Researcher: The target is a bacterial thioredoxin-dependent peroxiredoxin: MNFPFTNGDKAFDFQLTDCLGKEWRLSDHSGKLVCLYFARGEYCPTTRGEFAYFNAFARLFKKMNCEFVFVVNGGRAEHAKFAKDLRIALPILVDDDGAIGEKYGIYGVNHNDMKRDDYKNYIAPGVYLIDVEGEISAFWLASAPRGLPSPESILGILGYAEHNNGKY

The starting design is an antibody Fv: VH: EVQLQQSGTVLARPGASVKMSCKASGYNFEIFAMHWVKQRPGQGLEWIGTIFPELGIASYNQKFKGKAKLTAVTSASTAYMEVSSLTNEDSAVYYCTRSFAGYTFLMGYWGQGTSVTVSS VL: DVLMTQTPLSLPVSLGDQASISCRSSQSDEYSNVLNFPEWYLQKPGQSPKLLIYKVSKRLSGVPDRFSGSGSGTDFTLKISRVEAEDLGVYYCFQGVYGPTFGGGTKLEIK

Predicted starting complex, target first:
Amino acid sequence: MNFPFTNGDKAFDFQLTDCLGKEWRLSDHSGKLVCLYFARGEYCPTTRGEFAYFNAFARLFKKMNCEFVFVVNGGRAEHAKFAKDLRIALPILVDDDGAIGEKYGIYGVNHNDMKRDDYKNYIAPGVYLIDVEGEISAFWLASAPRGLPSPESILGILGYAEHNNGKY
Amino acid sequence: EVQLQQSGTVLARPGASVKMSCKASGYNFEIFAMHWVKQRPGQGLEWIGTIFPELGIASYNQKFKGKAKLTAVTSASTAYMEVSSLTNEDSAVYYCTRSFAGYTFLMGYWGQGTSVTVSS
Amino acid sequence: DVLMTQTPLSLPVSLGDQASISCRSSQSDEYSNVLNFPEWYLQKPGQSPKLLIYKVSKRLSGVPDRFSGSGSGTDFTLKISRVEAEDLGVYYCFQGVYGPTFGGGTKLEIK
């Protein structure tokens, strides 16, 4: 897996539409802390639990001046139903062809391909923290020995940034 | 200013439960996380878990799931921890602590500790 | 979880000596910003812990400048340039990024 970033690199700008049809662009959130969670999708029971658990912290992310979004590979209608059924307030961005995830070193199978019983090519989820100036400050990959952060750990890190003028 | 006042020393028997308190003052209790830390005699510090009073939820160190239960009563500005099925391993000083800023683990404000001794 | 290993367990000194305490994390995450490691706490006898340093090297307001933190990767150090009696106690390193974890402690004590 080729990883495209080092500490302090500018995050790649992009625009996606969330599962409910709302546009979202990374550069529109300059001046905020941004957390991107590249995830498998609602078809995965573990991921459904993660979405619900992170969503329980949505209000605290907002209070910390953090724009938190999920990014999934396709499945727009399925994620719209999931978000409505479970009242997910955090935006679920849909990366229809996986192009944005690939730019962020997240390789995997599009949601539609996961319906074909070849789960061997699944997405390796990842989390990115981006500071108020659009620079990547921390990231985690599910394939790394440490795994992915909890919402509590993310809040802790956001607190460092808030205390330090939006820089980690 | 910010103060965390913990409940008094507990002498308990094995198998019992103990519920200890941490009364906060000098800040808006509801909007800050409260952390709990264990220290056995002559040993180091160990994070037990964190309660988020605004959300009404708690998160635990896997080691303490089922052993410790964290709650809060926002109208009383008080966090509680209950430790159940006590053994000698639970004899310790238990601290409540609040982050210096926001929800961080920068534990800048500490209670005085509650000493729990479990003896047969 | 990340293990935080401190050395030495006990560090006897004379007042005025320089002291150096090591903290090593069990893993380096090549895909993570290690500059968010670690915090240092001091617990004096009979007292609650006190936060001294965060993010490796940043002193809290009121912490004397004889305390300095440094390090990168998996290896971090707390130095005290001239030990005073008020500096005696047990020092803990801590990280909150990968499940909150304290080091085992280093007791700074008089020879």

How does it sit?

Modeller: All structures and binding effects here are computed predictions, not experimental measurements. Numbering is sequential along each chain; binder residues are marked VH or VL, and unmarked residues are the target's.

VH lies against helices, with CDR-H2 near Phe57, Arg59, Leu60, Lys63 and Glu152, and CDR-H3 along the stretch from Leu155 to Tyr160. VL also touches Tyr160 and covers the strand from Ser137 to Leu141.

Researcher: I only have budget for improvements. Does VH E54V + VL G99D qualify?

Modeller: VH Glu54 forms salt bridges with Arg59 and Lys63, while VL Gly99 grazes Ser153. The pair doesn't qualify: predicted binding falls sharply. No reliable pose emerges. Losing the salt bridges is a plausible cause, though the added aspartate may contribute.

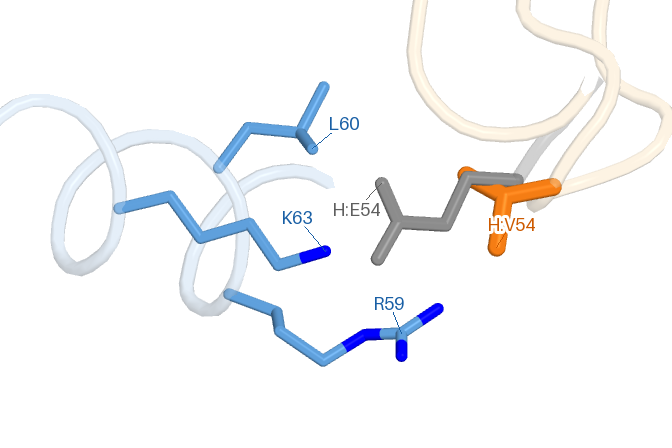
VH E54V overlaid on the earlier pose near target Arg59 and Lys63, with the old side chain gray, the new one orange and target residues blue. Dashes in these pictures mark polar contacts in a single prediction; some don't hold up in repeat predictions, and the text doesn't count them.

Researcher: Evaluate the effect of VL Y31D + V97R on affinity.

Modeller: VL Tyr31 rests against Phe3, Phe139 and Leu141. VL Val97 contacts Trp140 and Ile157, and its backbone hydrogen-bonds to Ser153. Computed affinity decreases greatly, with no dependable placement. These hydrophobic patches probably offer little compensation for stripping water from charged groups.

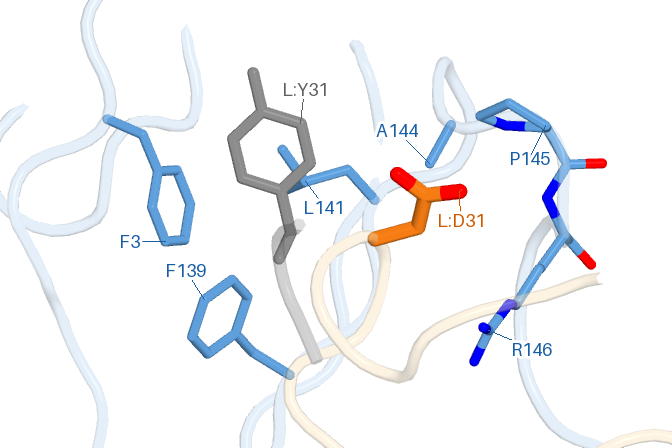
VL Y31D overlaid on the earlier pose near target Phe3, Phe139 and Leu141.

Researcher: Is binding lost with VH L55V + VH Y103N + VL Y31F?

Modeller: VH Leu55 touches Phe57 and Leu60, VH Tyr103 meets Leu60, Met64 and Leu155, and VL Tyr31 occupies the Phe3 patch. No, predicted binding is gained, and this becomes the baseline.

VH Val55 keeps both partners, while VH Asn103 only brushes its neighbours. VL Phe31 lies against Phe3 and Phe139, with a backbone-to-backbone hydrogen bond to the latter. Elsewhere, VH Ile57 reaches Ala56, VH Ala101 reaches His163 and VL Val34 reaches Ile157. Smaller side chains may let the loops settle, but no single substitution can take credit.

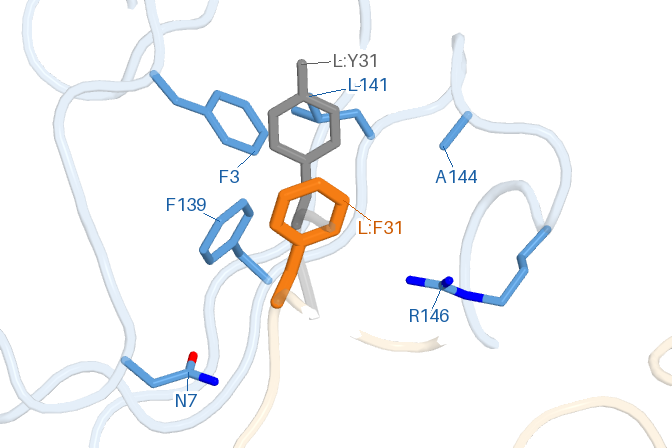
VL Y31F beside target Phe3, Phe139 and Leu141.

Researcher: Does VH T104L + VL F31Y earn a place in the budget?

Modeller: VH Thr104 sits against Gly156 and Gly159, and VL Phe31 against Phe3 and Phe139. It doesn't; modelled binding drops steeply, leaving no trustworthy pose. The starting design accommodates VL Tyr31, so I suspect the leucine, which may crowd the close approach to the helix that those glycines allow.

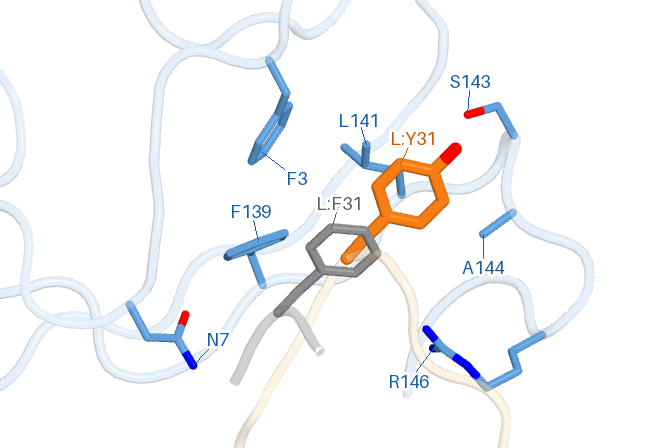
VL F31Y near target Phe3, Phe139 and Leu141.

Researcher: What does VH S59A + F100H do to affinity?

Modeller: VH Ser59 hydrogen-bonds to Glu152, and VH Phe100 leans on His163. Predicted affinity decreases. VH Ala59 still touches Glu152 but lacks the bonding hydroxyl, and VH His100 has no lasting contact. The salt bridge from VH Glu54 to Arg59 also goes. These losses seem to outweigh new packing elsewhere.

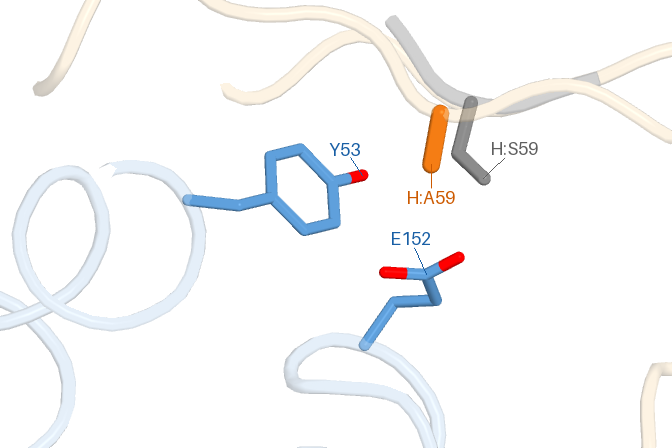
VH S59A beside target Tyr53 and Glu152.

Researcher: Do we lose binding with VH I31T + VL E39P?

Modeller: VH Ile31 grazes Lys63, and VL Glu39 hydrogen-bonds to Tyr160. Yes, binding is expected to decline. VH Thr31 remains peripheral, while VL Pro39 hardly reaches Tyr160. The missing hydrogen bond is the likeliest explanation, and proline could also strain the backbone.

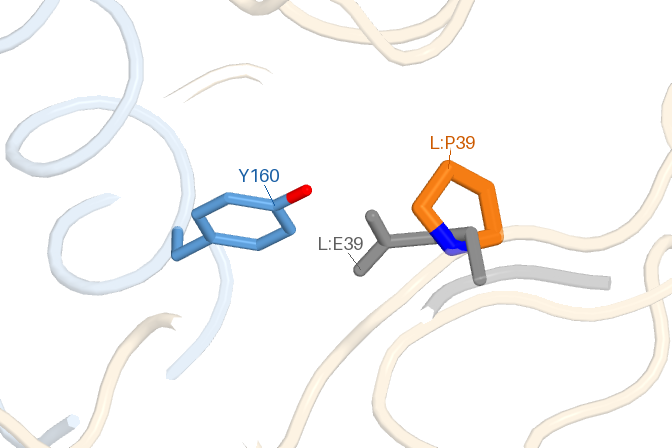
VL E39P beside target Tyr160.

Researcher: Does VL K55F + Y98E qualify as an improvement?

Modeller: VL Lys55 lies along Tyr160 and hydrogen-bonds to the Tyr168 backbone. VL Tyr98 contacts Trp140 and Arg146, hydrogen-bonding to the former. It doesn't; computed binding goes down. VL Phe55 retains Tyr160, but both hydrogen bonds disappear. VL Glu98 only skims the surface and makes no salt bridge with Arg146, so its charge appears a poor trade for the ring.

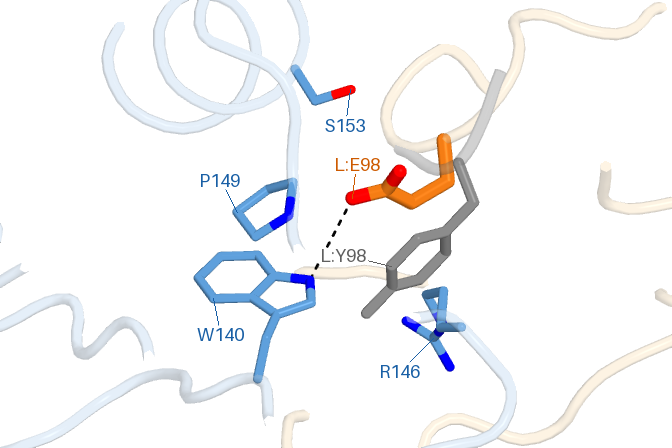
VL Y98E near target Trp140, Arg146, Pro149 and Ser153.

Researcher: Assess VH T104L + VH L106K + VL L35G.

Modeller: VH Thr104 faces the two glycines, VH Leu106 touches Tyr160, and VL Leu35 has no regular partner. Predicted affinity decreases severely, and the pose is unresolved. A second collapse involving VH Leu104 supports the crowding idea, although burying lysine or loosening CDR-L1 with glycine could also hurt.

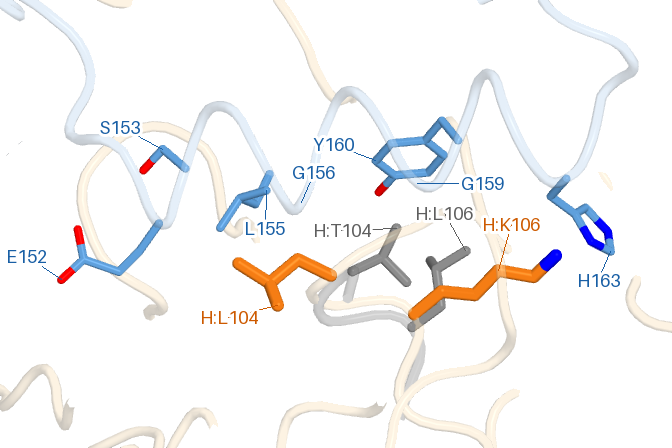
VH T104L + L106K overlaid on the earlier pose near target Gly156, Gly159 and Tyr160.

Researcher: Is binding lost with VH T104P + VL F31Q + VL Y54W?

Modeller: VH Thr104 meets the glycines, VL Phe31 meets Phe3 and Phe139, and VL Tyr54, in the framework, brushes Tyr160 and His163. Yes, modelled binding declines drastically. Without a credible pose I can only speculate: proline may distort CDR-H3, and glutamine may suit the aromatic patch poorly.

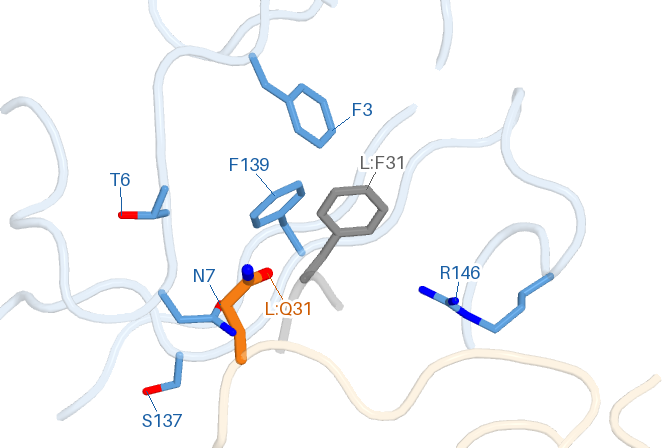
VL F31Q overlaid on the earlier pose near target Phe3, Asn7 and Phe139.

Researcher: Is VH E54D + VL Y98M worth the budget?

Modeller: VH Glu54 pairs with Arg59 and Lys63 and touches Leu60; VL Tyr98 engages Trp140 and Arg146. It isn't; predicted binding goes down. VH Asp54 keeps a backbone hydrogen bond to Arg59 but forms a salt bridge only with Lys63. VL Met98 keeps Arg146 and loses Trp140. Both glutamate's extra reach and the aromatic ring may matter.

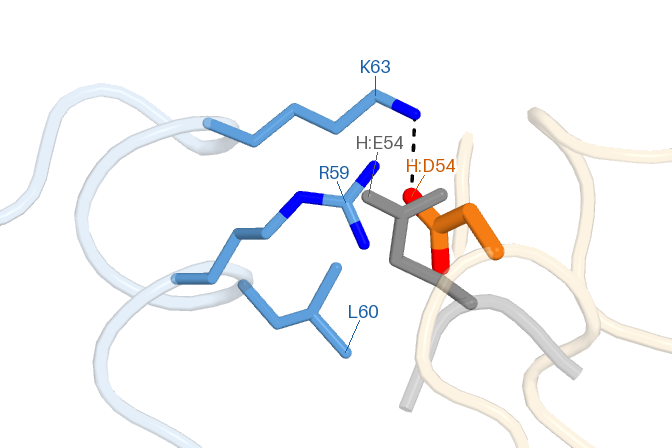
VH E54D beside target Arg59, Leu60 and Lys63.

Researcher: How does VH T104G + F105Y affect affinity?

Modeller: VH Thr104 contacts Gly156 and Gly159, while VH Phe105 has no persistent contact. Computed affinity increases, and both substitutions enter the baseline. VH Gly104 only skims the helix, and VH Tyr105 now rests on Gly156. Removing one side chain may make room for its neighbour, despite a few lost contacts elsewhere, but the two effects aren't separated.

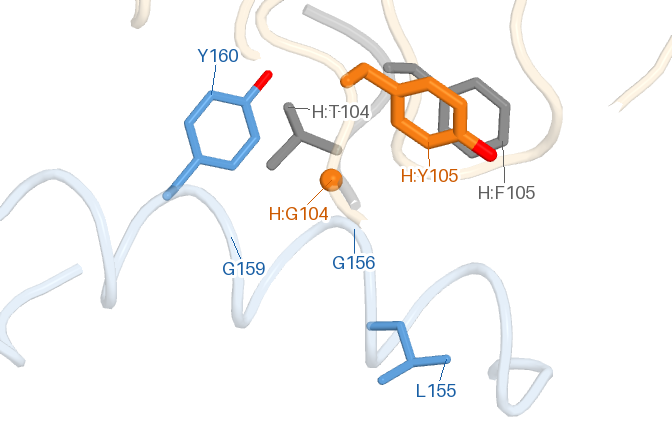
VH T104G + F105Y against target Leu155, Gly156, Gly159 and Tyr160.

Researcher: Does VH F52Y + G104P cost us binding?

Modeller: VH Phe52 sits among Phe57, Leu60 and Glu152; VH Gly104 grazes Leu155 and the glycines. Yes, predicted binding declines. VH Tyr52 keeps the same partners and VH Pro104 meets Leu155, but the pose shifts, and VH Leu106 and VL Tyr54 lose their packing against His163. Proline's rigidity or the added hydroxyl could be responsible.

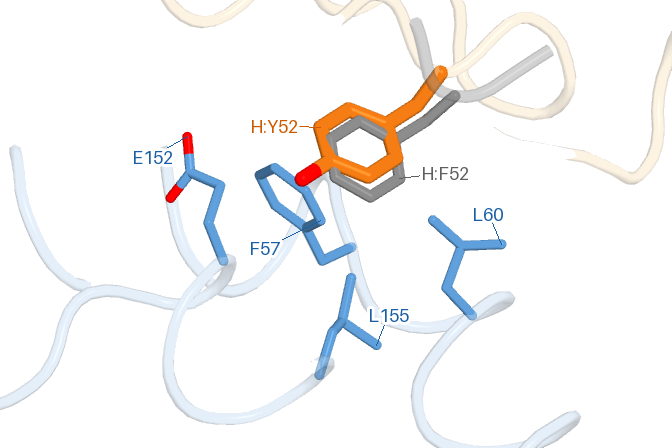
VH F52Y among target Phe57, Leu60, Glu152 and Leu155.

Researcher: Would VH N103W + VL S32Y make the cut?

Modeller: VH Asn103 now rests on Leu60, and VL Ser32 lightly touches Ala138 and Phe139. It wouldn't; expected binding goes down. Yet VH Trp103 covers Leu60, Met64 and Leu155, and VL Tyr32 lies against Phe139. The contacts don't explain this result.

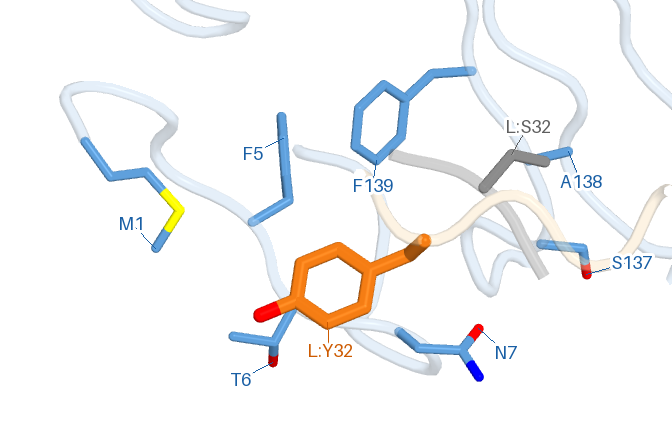
VL S32Y near target Ser137, Ala138 and Phe139.

Researcher: Evaluate VL E30L + P38L + L60F.

Modeller: None of the three original residues contacts the target consistently. Modelled affinity increases, so all three substitutions carry forward. VL Leu30 just brushes Phe3, and the other two still lack stable contacts. VH Phe100 regains His163 as VH Leu106 loses it, and VL Phe37 reaches Ile157. The benefit may be indirect, perhaps through the shape of CDR-L1.

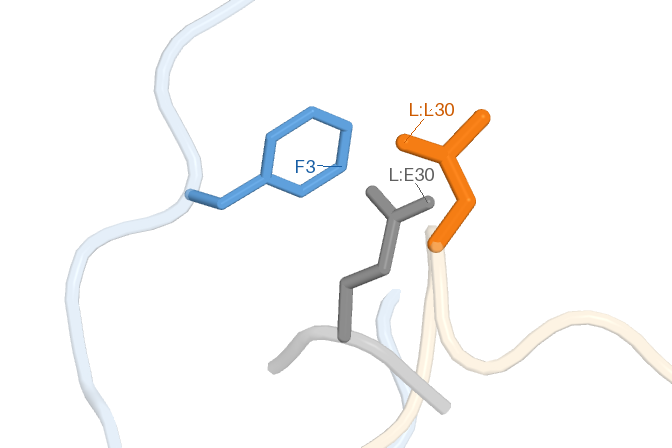
VL E30L near target Phe3, with the earlier binder overlaid on the new pose.

Researcher: Is binding lost with VH F100L + VL F31Y?

Modeller: VH Phe100 touches His163. VL Phe31 now contacts Phe3 and Ser143, and its backbone pairs with that of Leu141. No, predicted binding is gained, giving a new baseline.

VH Leu100 keeps His163, and VL Tyr31 meets Met1, Leu141 and Ser143. VH Ala101 adds Gly159 and Glu162, and VH Asn103 adds Leu155, suggesting a snugger CDR-H3. VL F31Y also appears in the fourth round, so that decline probably reflects its companion substitution or its different surroundings.

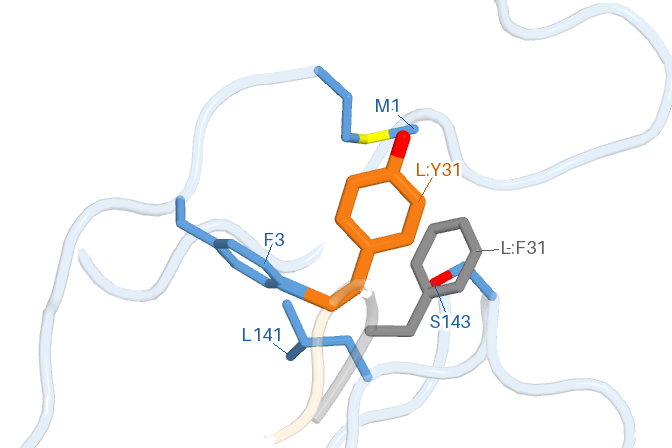
VL F31Y beside target Met1, Phe3, Leu141 and Ser143.

Researcher: Does VH L100W + VL N33W qualify?

Modeller: VH Leu100 contacts His163. VL Asn33 lies against Ala138 and Phe139 and hydrogen-bonds to the backbone of Ser137 and Phe139. It doesn't; computed binding goes down. VL Trp33 finds Thr6, Asn7 and Ile136 and bonds to Asn7, but gives up the hydrogen bonds to the strand. VH Trp100 keeps His163, while VH Ala101 loses Gly159 and Glu162. Bulk at either site may disturb a close fit.

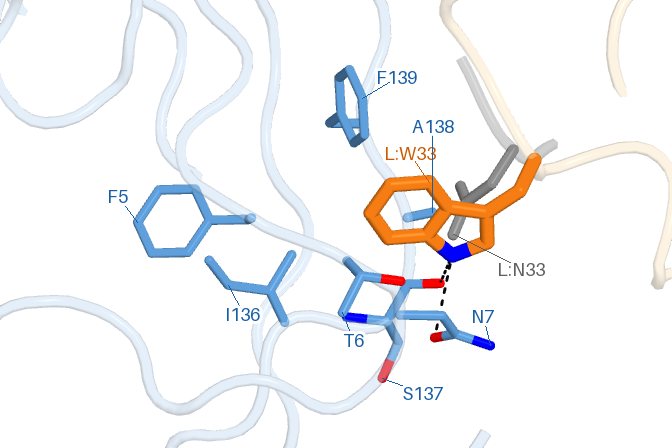
VL N33W near target Thr6, Asn7, Ile136, Ser137 and Phe139.

Researcher: Which design comes out best?

Modeller: The baseline from the fifteenth round, predicted to bind far better than the start and with a confidently modelled interface. It carries VH L55V + F100L + Y103N + T104G + F105Y and VL E30L + P38L + L60F.

Its sequence is: VH: EVQLQQSGTVLARPGASVKMSCKASGYNFEIFAMHWVKQRPGQGLEWIGTIFPEVGIASYNQKFKGKAKLTAVTSASTAYMEVSSLTNEDSAVYYCTRSLAGNGYLMGYWGQGTSVTVSS VL: DVLMTQTPLSLPVSLGDQASISCRSSQSDLYSNVLNFLEWYLQKPGQSPKLLIYKVSKRFSGVPDRFSGSGSGTDFTLKISRVEAEDLGVYYCFQGVYGPTFGGGTKLEIK

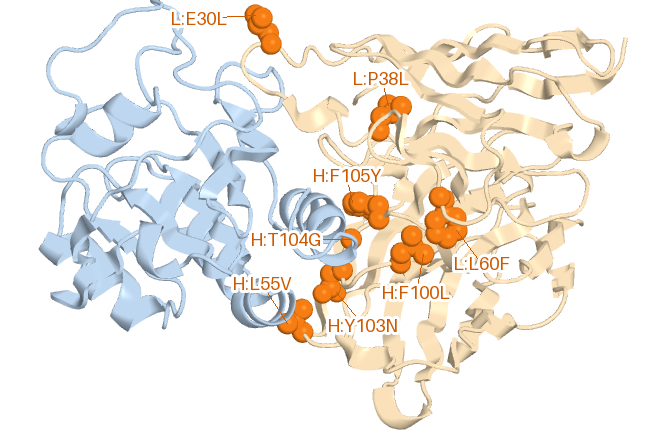
The whole final complex, with the target pale blue, the binder pale orange and side chains that differ from the start as orange spheres.

Researcher: What does this target want from a binder?

Modeller: The substitutions come in groups, so individual preferences are inferences. The predictions favor well-placed polar anchors: VH Glu54 reaching both Arg59 and Lys63, the VH Ser59 hydroxyl at Tyr53 and Glu152, VL Asn33 on the strand backbone, VL Glu39 at Tyr160 and VL Lys55 at the Tyr168 backbone.

Around these, they favor hydrophobic and aromatic packing: VH Phe52 and VH Val55 at Leu60, a ring at VL position 31, VL Val97 and VL Tyr98 at Trp140, and VL Phe37 and VH Leu106 at Tyr160. Along the helix bearing Gly156 and Gly159, they prefer a close-fitting CDR-H3, with leucine at VH 100, asparagine at VH 103, glycine at VH 104 and tyrosine at VH 105.

They disfavor charges on the hydrophobic patches, leucine or proline at VH 104, and shortening or removing the polar anchors. Large rings that merely add contacts are no guarantee of better predicted binding.